The target is acylphosphatase from Archaeoglobus fulgidus.

Target sequence: MIALEIYVSGNVQGVGFRYFTRRVARELGIKGYVKNLPDGRVYIYAVGEELTLDKFLSAVKSGPPLATVRGVEVKKAEIENYESFEVAY

Starting minibinder sequence: SKEEKMIEKIIKLLEGLLKKLENGEKYNKDYLLIVGYGPYDFAESFNAPDPKKDREIKKMAKEIFKKLEKPNLSDDQFIEIAKLLIKLQKKMQ

All structures and effects on binding described here are computational predictions, not measurements.

## Variant 1: Y37A

Y37A is computed to be unfavorable relative to the starting design, which remains the baseline. Y37, in binder helix 2, rests against target Y19. Alanine keeps that contact, and binder I34 gains one with target R23, so the penalty may reflect the smaller surface that a methyl group can bury.

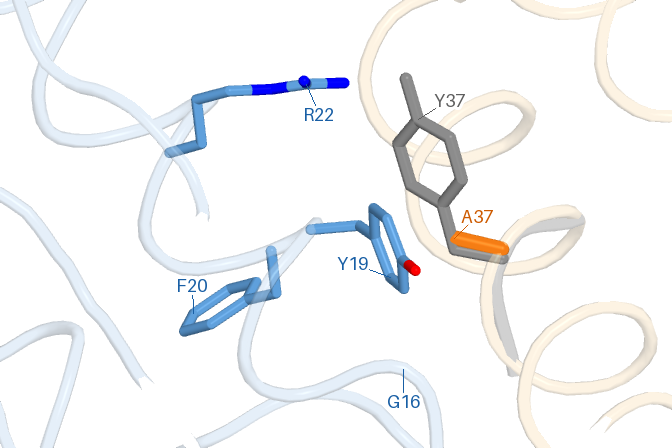
Y37A, with the old side chain in gray, the new one in orange and target G16, Y19, F20 and R22 in blue. In every panel, a dashed line is a polar contact in that particular model; the description keeps to bonds found in a majority of the models.

## Variant 2: L33I

The change L33I is computed to be favorable and enters the baseline. Both isomers lie against target R23 from helix 2, but with isoleucine, binder Y37 also contacts R23 and hydrogen bonds to it. The β-branched side chain may help seat the arginine between binder positions 33 and 37.

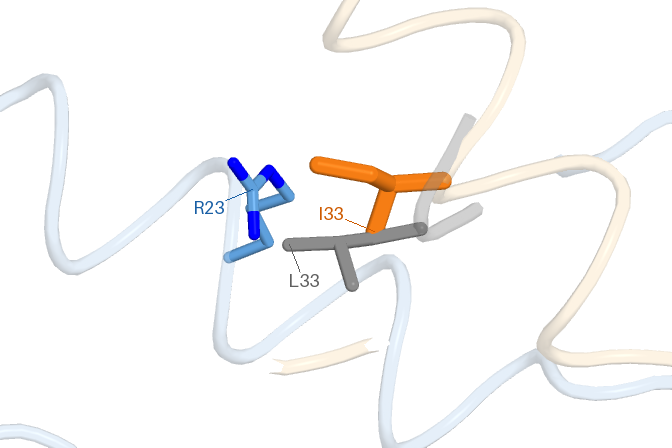
L33I beside target R23.

## Variant 3: D41N and S45N

Together, D41N and S45N are computed to be strongly unfavorable, and neither is kept. In helix 2, D41 accepts hydrogen bonds from the backbone of target V15 and G16 and forms a salt bridge with target R18. Asparagine preserves the hydrogen bonds but loses the salt bridge, and binder Y37 loses its bond to target R23. Position 45 only grazes target G14 with either residue. The missing charge is the likelier cause, although the two changes are not separated.

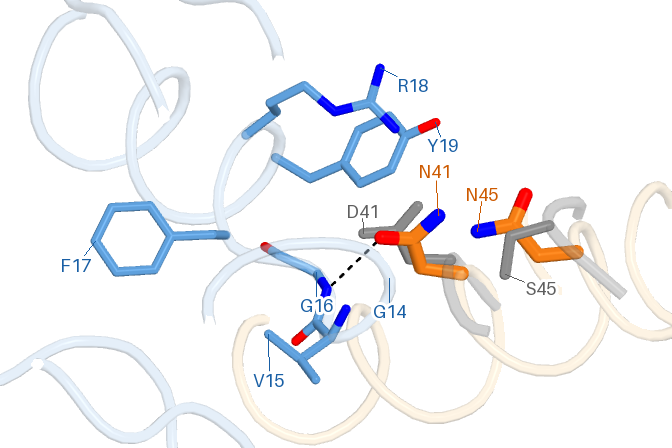
D41N and S45N with the target segment from G14 to Y19.

## Variant 4: F78L and A82L

The pair F78L and A82L is computed to be favorable, and both are carried forward. Neither helix 4 position has a persistent contact with the target, before or after. Elsewhere, binder I34 gains contact with target R23, while binder K9 draws back from target L66. Repacking within the binder is plausible, but the contacts neither explain the gain nor assign it to one change.

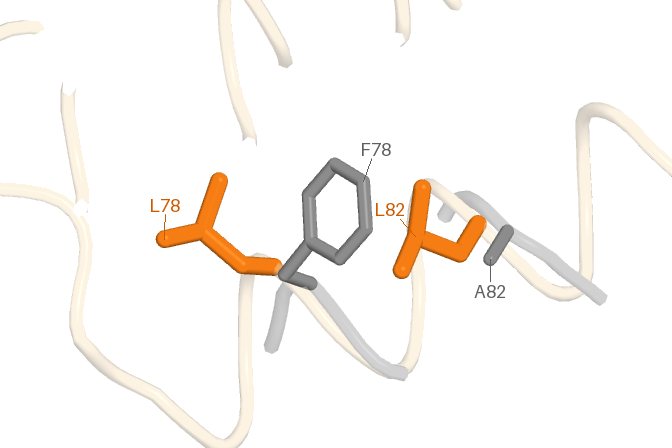
F78L and A82L, with no target residue near enough to show.

## Variant 5: S45Y

S45Y is computed to be unfavorable, so serine stays. The tyrosine extends from helix 2 to target Q13 and G14, where serine only skims G14, but binder Y37 loses contact with target G16. Added bulk here may disturb how the rest of the helix meets the loop.

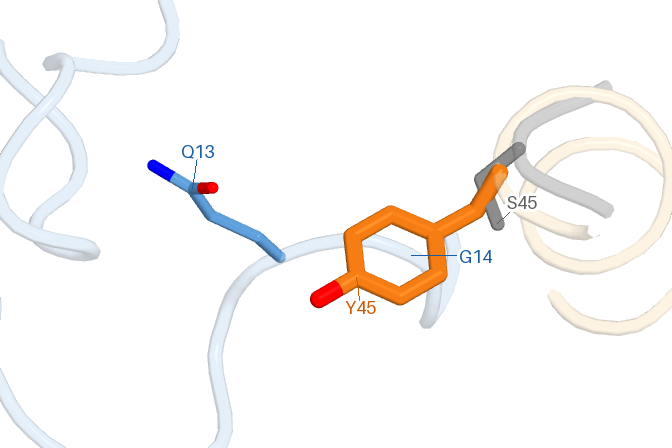
S45Y next to target Q13 and G14.

## Variant 6: F65Y

Adding a hydroxyl through F65Y is computed to be unfavorable, and the baseline stands. Either ring reaches target Y19 from helix 3. The differences appear at binder Y37, which gains a hydrogen bond to target R22 but no longer lies against target G16, F20 and R23, suggesting an indirect effect.

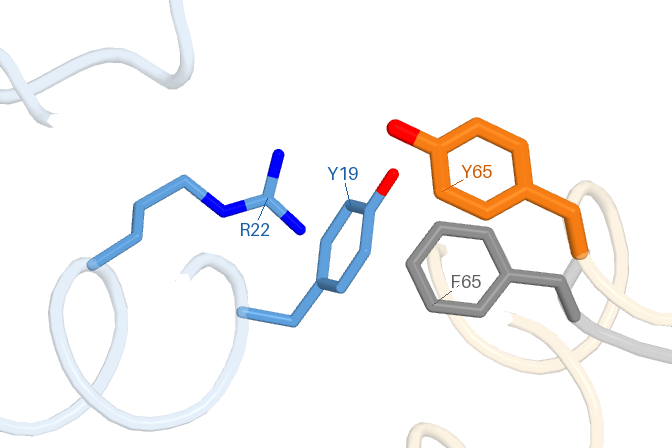
F65Y with target Y19 and R22.

## Variant 7: K9I and I33K

The variant combining K9I and I33K is computed to be strongly unfavorable and is dropped. Position 9, in helix 1, remains at the fringe of target L66. K33 gives up the contact that isoleucine makes with target R23, and binder Y37 separates from target G16, F20 and R23. Repulsion between lysine and arginine is a reasonable explanation, though a contribution from K9I cannot be excluded.

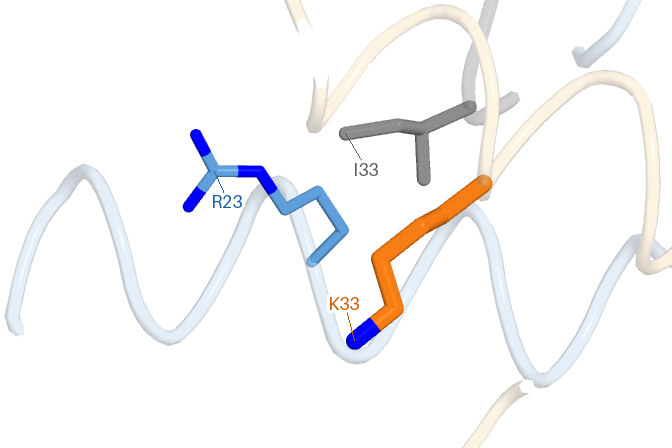
I33K near target R23.

## Variant 8: D41F

D41F is computed to be strongly unfavorable and is discarded. In the baseline, D41 hydrogen bonds to the backbone of target G14, V15 and G16 and pairs with target R18. A phenyl ring can supply neither interaction, which probably accounts for the loss. The variant cannot be placed reliably on the target, so its new contacts are unknown.

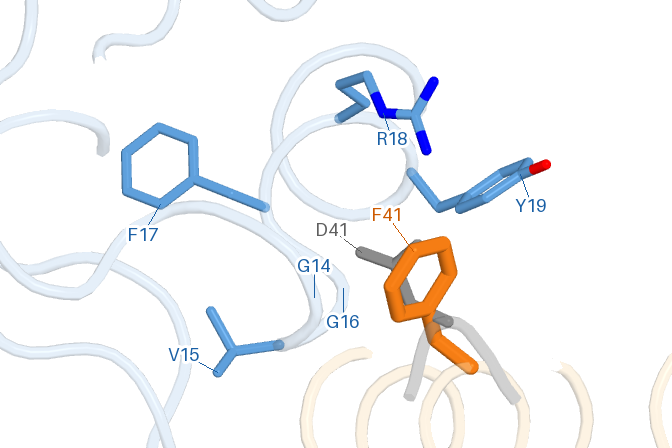
D41F with target residues G14 through Y19.

## Variant 9: I10L

In helix 1, I10L is computed to be unfavorable, and isoleucine is retained. Both residues touch target L66. Binder L13 loses its contact with L66, while binder Y31 and V35 meet target P65. This suggests a shift along the target loop, but does not show why the exchange is costly.

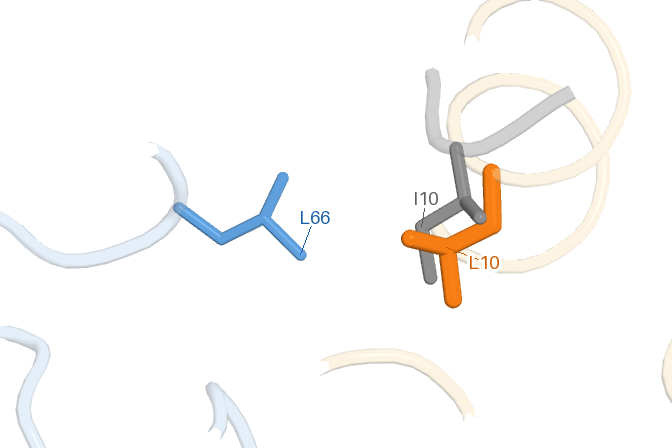
I10L against target L66.

## Variant 10: Y37M and D41Q

Y37M with D41Q is computed to be strongly unfavorable, leaving the baseline unchanged. No dependable binding arrangement is predicted. The changes remove both the ring that covers target G16, Y19, F20 and R23 and the charge that pairs with target R18. The result agrees with the earlier replacements at each position, but their shares cannot be separated.

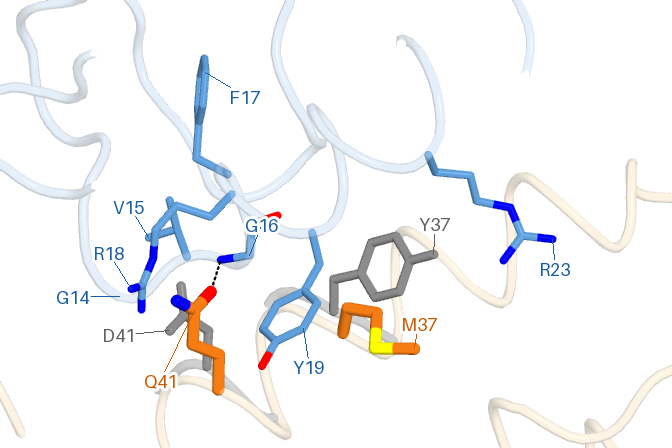
Y37M and D41Q with target G14 through Y19 and R23.

## Variant 11: Y40H

The helix 2 change Y40H is computed to be unfavorable and is not adopted. Histidine contacts target Y19 just as tyrosine does, so the contacts offer no explanation. The smaller, more polar ring may be a poorer partner for the target's aromatic side chain.

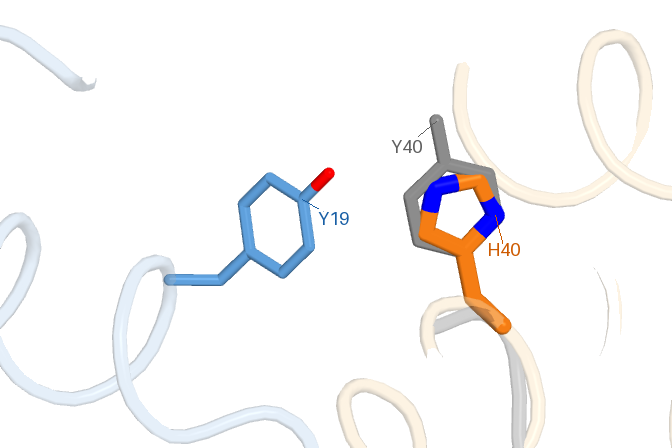
Y40H beside target Y19.

## Variant 12: G38V

Introducing a side chain with G38V is computed to be unfavorable, so glycine remains. G38, in helix 2, lies at the edge of contact with target G14, V15, G16 and L66. Valine engages V15 and binder Y31 reaches target P65, but binder I10 and Y37 lose target L66 and G16, respectively. Valine's shape may require an adjustment that its new contact does not repay.

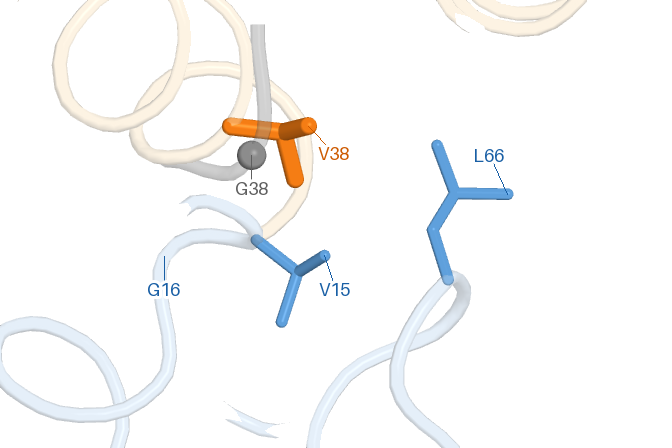
G38V among target V15, G16 and L66.

## Variant 13: I33L

The reversion I33L is computed to be unfavorable, and I33 stays. Leucine still meets target R23. Binder Y37 trades contacts with target G16 and F20 for a hydrogen bond to target R22, while binder L13 leaves target L66 and binder Y31 gains target P65. The preference for isoleucine thus holds with the helix 4 changes present, and presumably reflects shape.

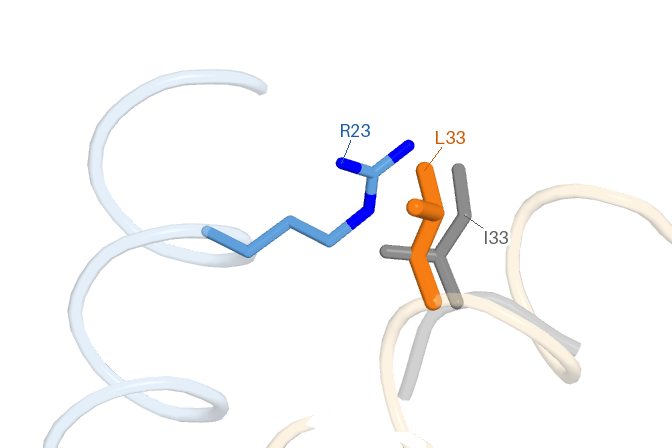
I33L alongside target R23.

## Variant 14: I33D

I33D is computed to be strongly unfavorable and is rejected. Aspartate does form a salt bridge with target R23, but binder K29 now lies near that same positive charge. Among other shifts, binder I34 loses target F20 and binder L13 loses target L66. Nonpolar contact with the arginine appears to be worth more here than an ion pair, perhaps because a carboxylate is costly to remove from water.

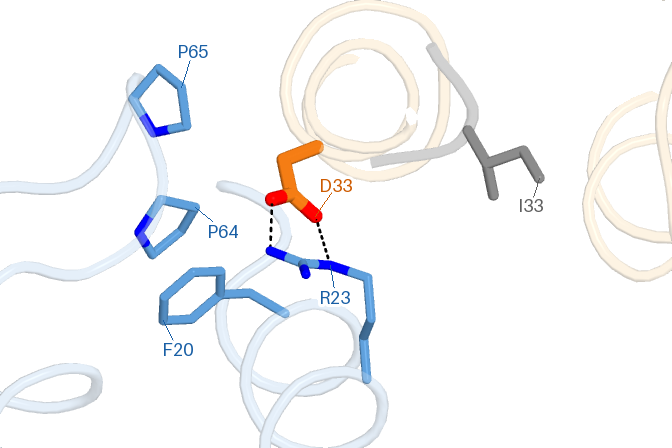
I33D, with the previous binder superposed on the new pose, near target F20, R23, P64 and P65.

## Variant 15: P39A

P39A is computed to be favorable and joins the baseline. Both residues only brush target L66. Alanine restores a backbone NH within helix 2, which may allow a more regular helix. Binder K9 regains target L66, and binder Y31 and I34 reach target P65. Binder L13 loses L66, and binder Y37 loses target G16 and F20. Those same losses occur in unfavorable variants, so they evidently do not decide an outcome alone.

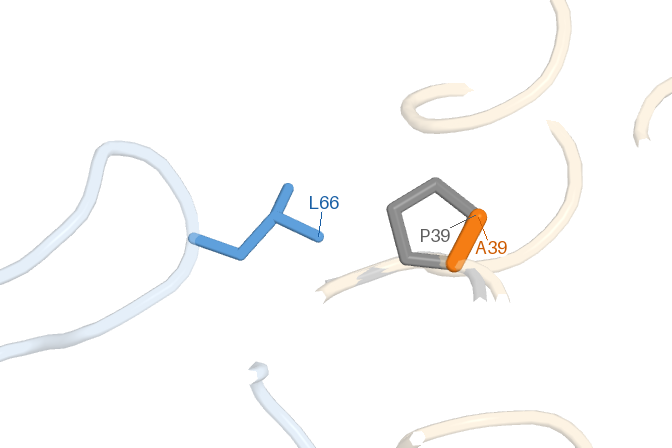
P39A near target L66.

## Variant 16: F42I

Against this baseline, F42I is computed to be unfavorable and is not kept. F42, in helix 2, shares a main-chain hydrogen bond with target G14. With isoleucine, that bond and the one from binder D41 to G14 both disappear. Binder I34 also loses target P65, although binder M6 gains target L66. The side chain at 42 probably influences how the backbone aligns with the loop.

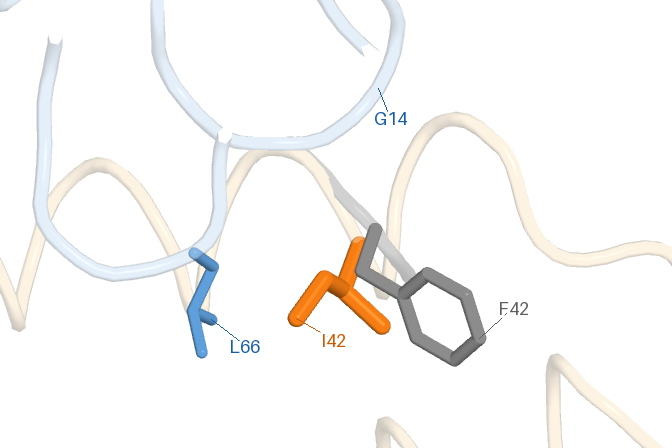
F42I with target G14 and L66.

## Variant 17: G38I

G38I is computed to be roughly neutral, and the baseline keeps glycine. Isoleucine contacts target V15 and P65, and binder M6 and L13 replace I10 against target L66. Binder I34, however, loses target P64 and P65, so gains and losses may cancel. The difference from G38V could reflect either the longer side chain or the presence of A39.

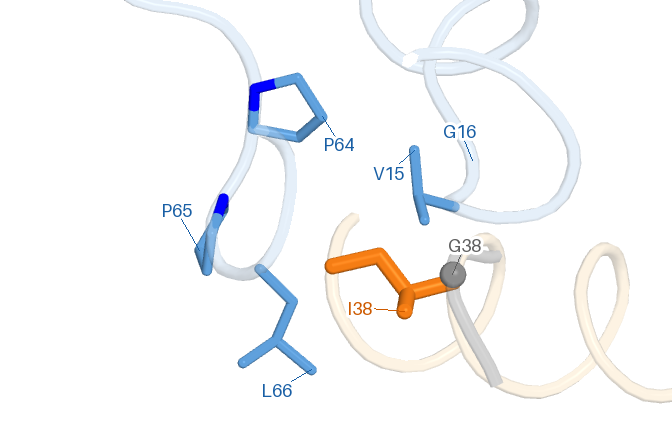
G38I amid target V15, G16, P64, P65 and L66.

## Variant 18: I34M

I34M is computed to make little difference and is not carried forward. Methionine maintains this helix 2 position's contacts with target F20, R23 and P65 but not P64, and binder K9 loses target L66. The site seems to tolerate a second hydrophobic shape.

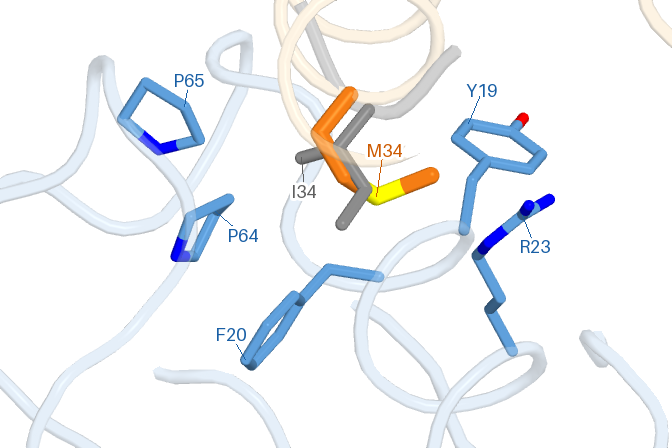
I34M with target Y19, F20, R23, P64 and P65.

## Variant 19: D41H

The change D41H is computed to be strongly unfavorable, so aspartate is retained. The modelled complex is too uncertain for contacts to be assigned. Histidine is bulkier and lacks the negative charge, and so probably cannot reproduce the bonds to the target's G14–G16 backbone and R18.

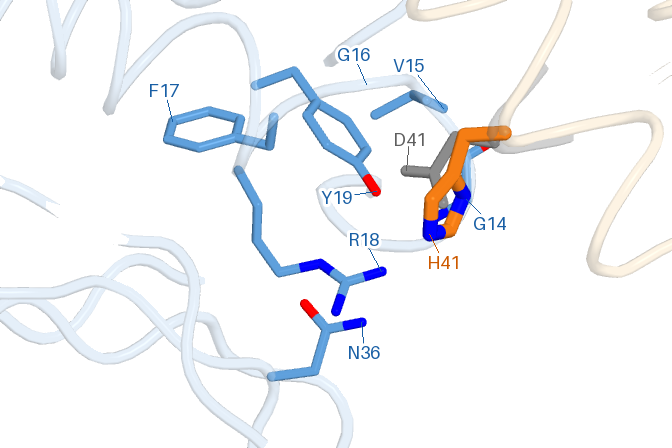
D41H with target G14 through Y19 and N36.

## Final design

The best design carries L33I, P39A, F78L and A82L. It is computed to be far more favorable than the starting design, and its interface is predicted with confidence.

Final sequence: SKEEKMIEKIIKLLEGLLKKLENGEKYNKDYLIIVGYGAYDFAESFNAPDPKKDREIKKMAKEIFKKLEKPNLSDDQLIEILKLLIKLQKKMQ

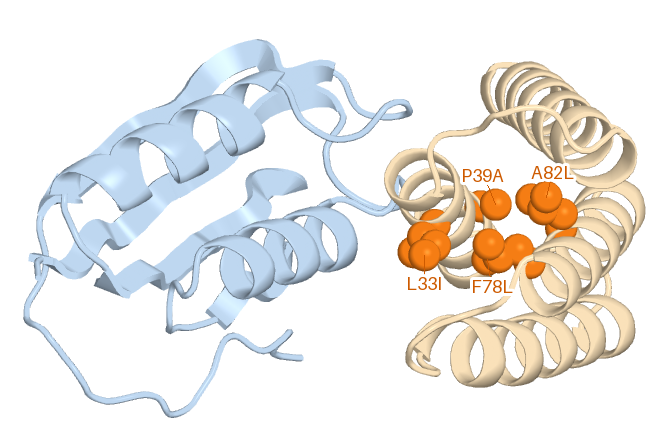
The final complex, with the target in pale blue, the binder in pale orange and side chains that differ from the start as orange spheres.

## What the predictions favor

Binder helix 2 carries most of the modelled interface. The clearest preference is for aspartate at 41, which hydrogen bonds to the target's G14–G16 backbone and pairs with target R18. Every variant that replaces it, alone or with another change, is computed to be strongly unfavorable. Beside it, phenylalanine at 42 supports a main-chain bond to target G14 that isoleucine does not.

Around target Y19, the predictions favor the binder's aromatic Y37, Y40 and F65, where even the conservative Y40H and F65Y carry a cost. Against target R23 they favor isoleucine at 33, with a hydrophobic isoleucine or methionine at 34 that also covers target F20 and P65. Binder I10 is preferred to leucine against target L66. Binder D30 and E69 form salt bridges with target R23 and R22, respectively, although no variant tests them. Away from close contact, alanine is preferred to proline at 39, and the leucines at 78 and 82 help as a pair.

The predictions argue against removing the carboxylate at 41, placing a charge at 33 or shrinking the rings at 37 and 40. They also give no reason to add bulk at 38 or 45, where new contacts with the target bring no computed gain.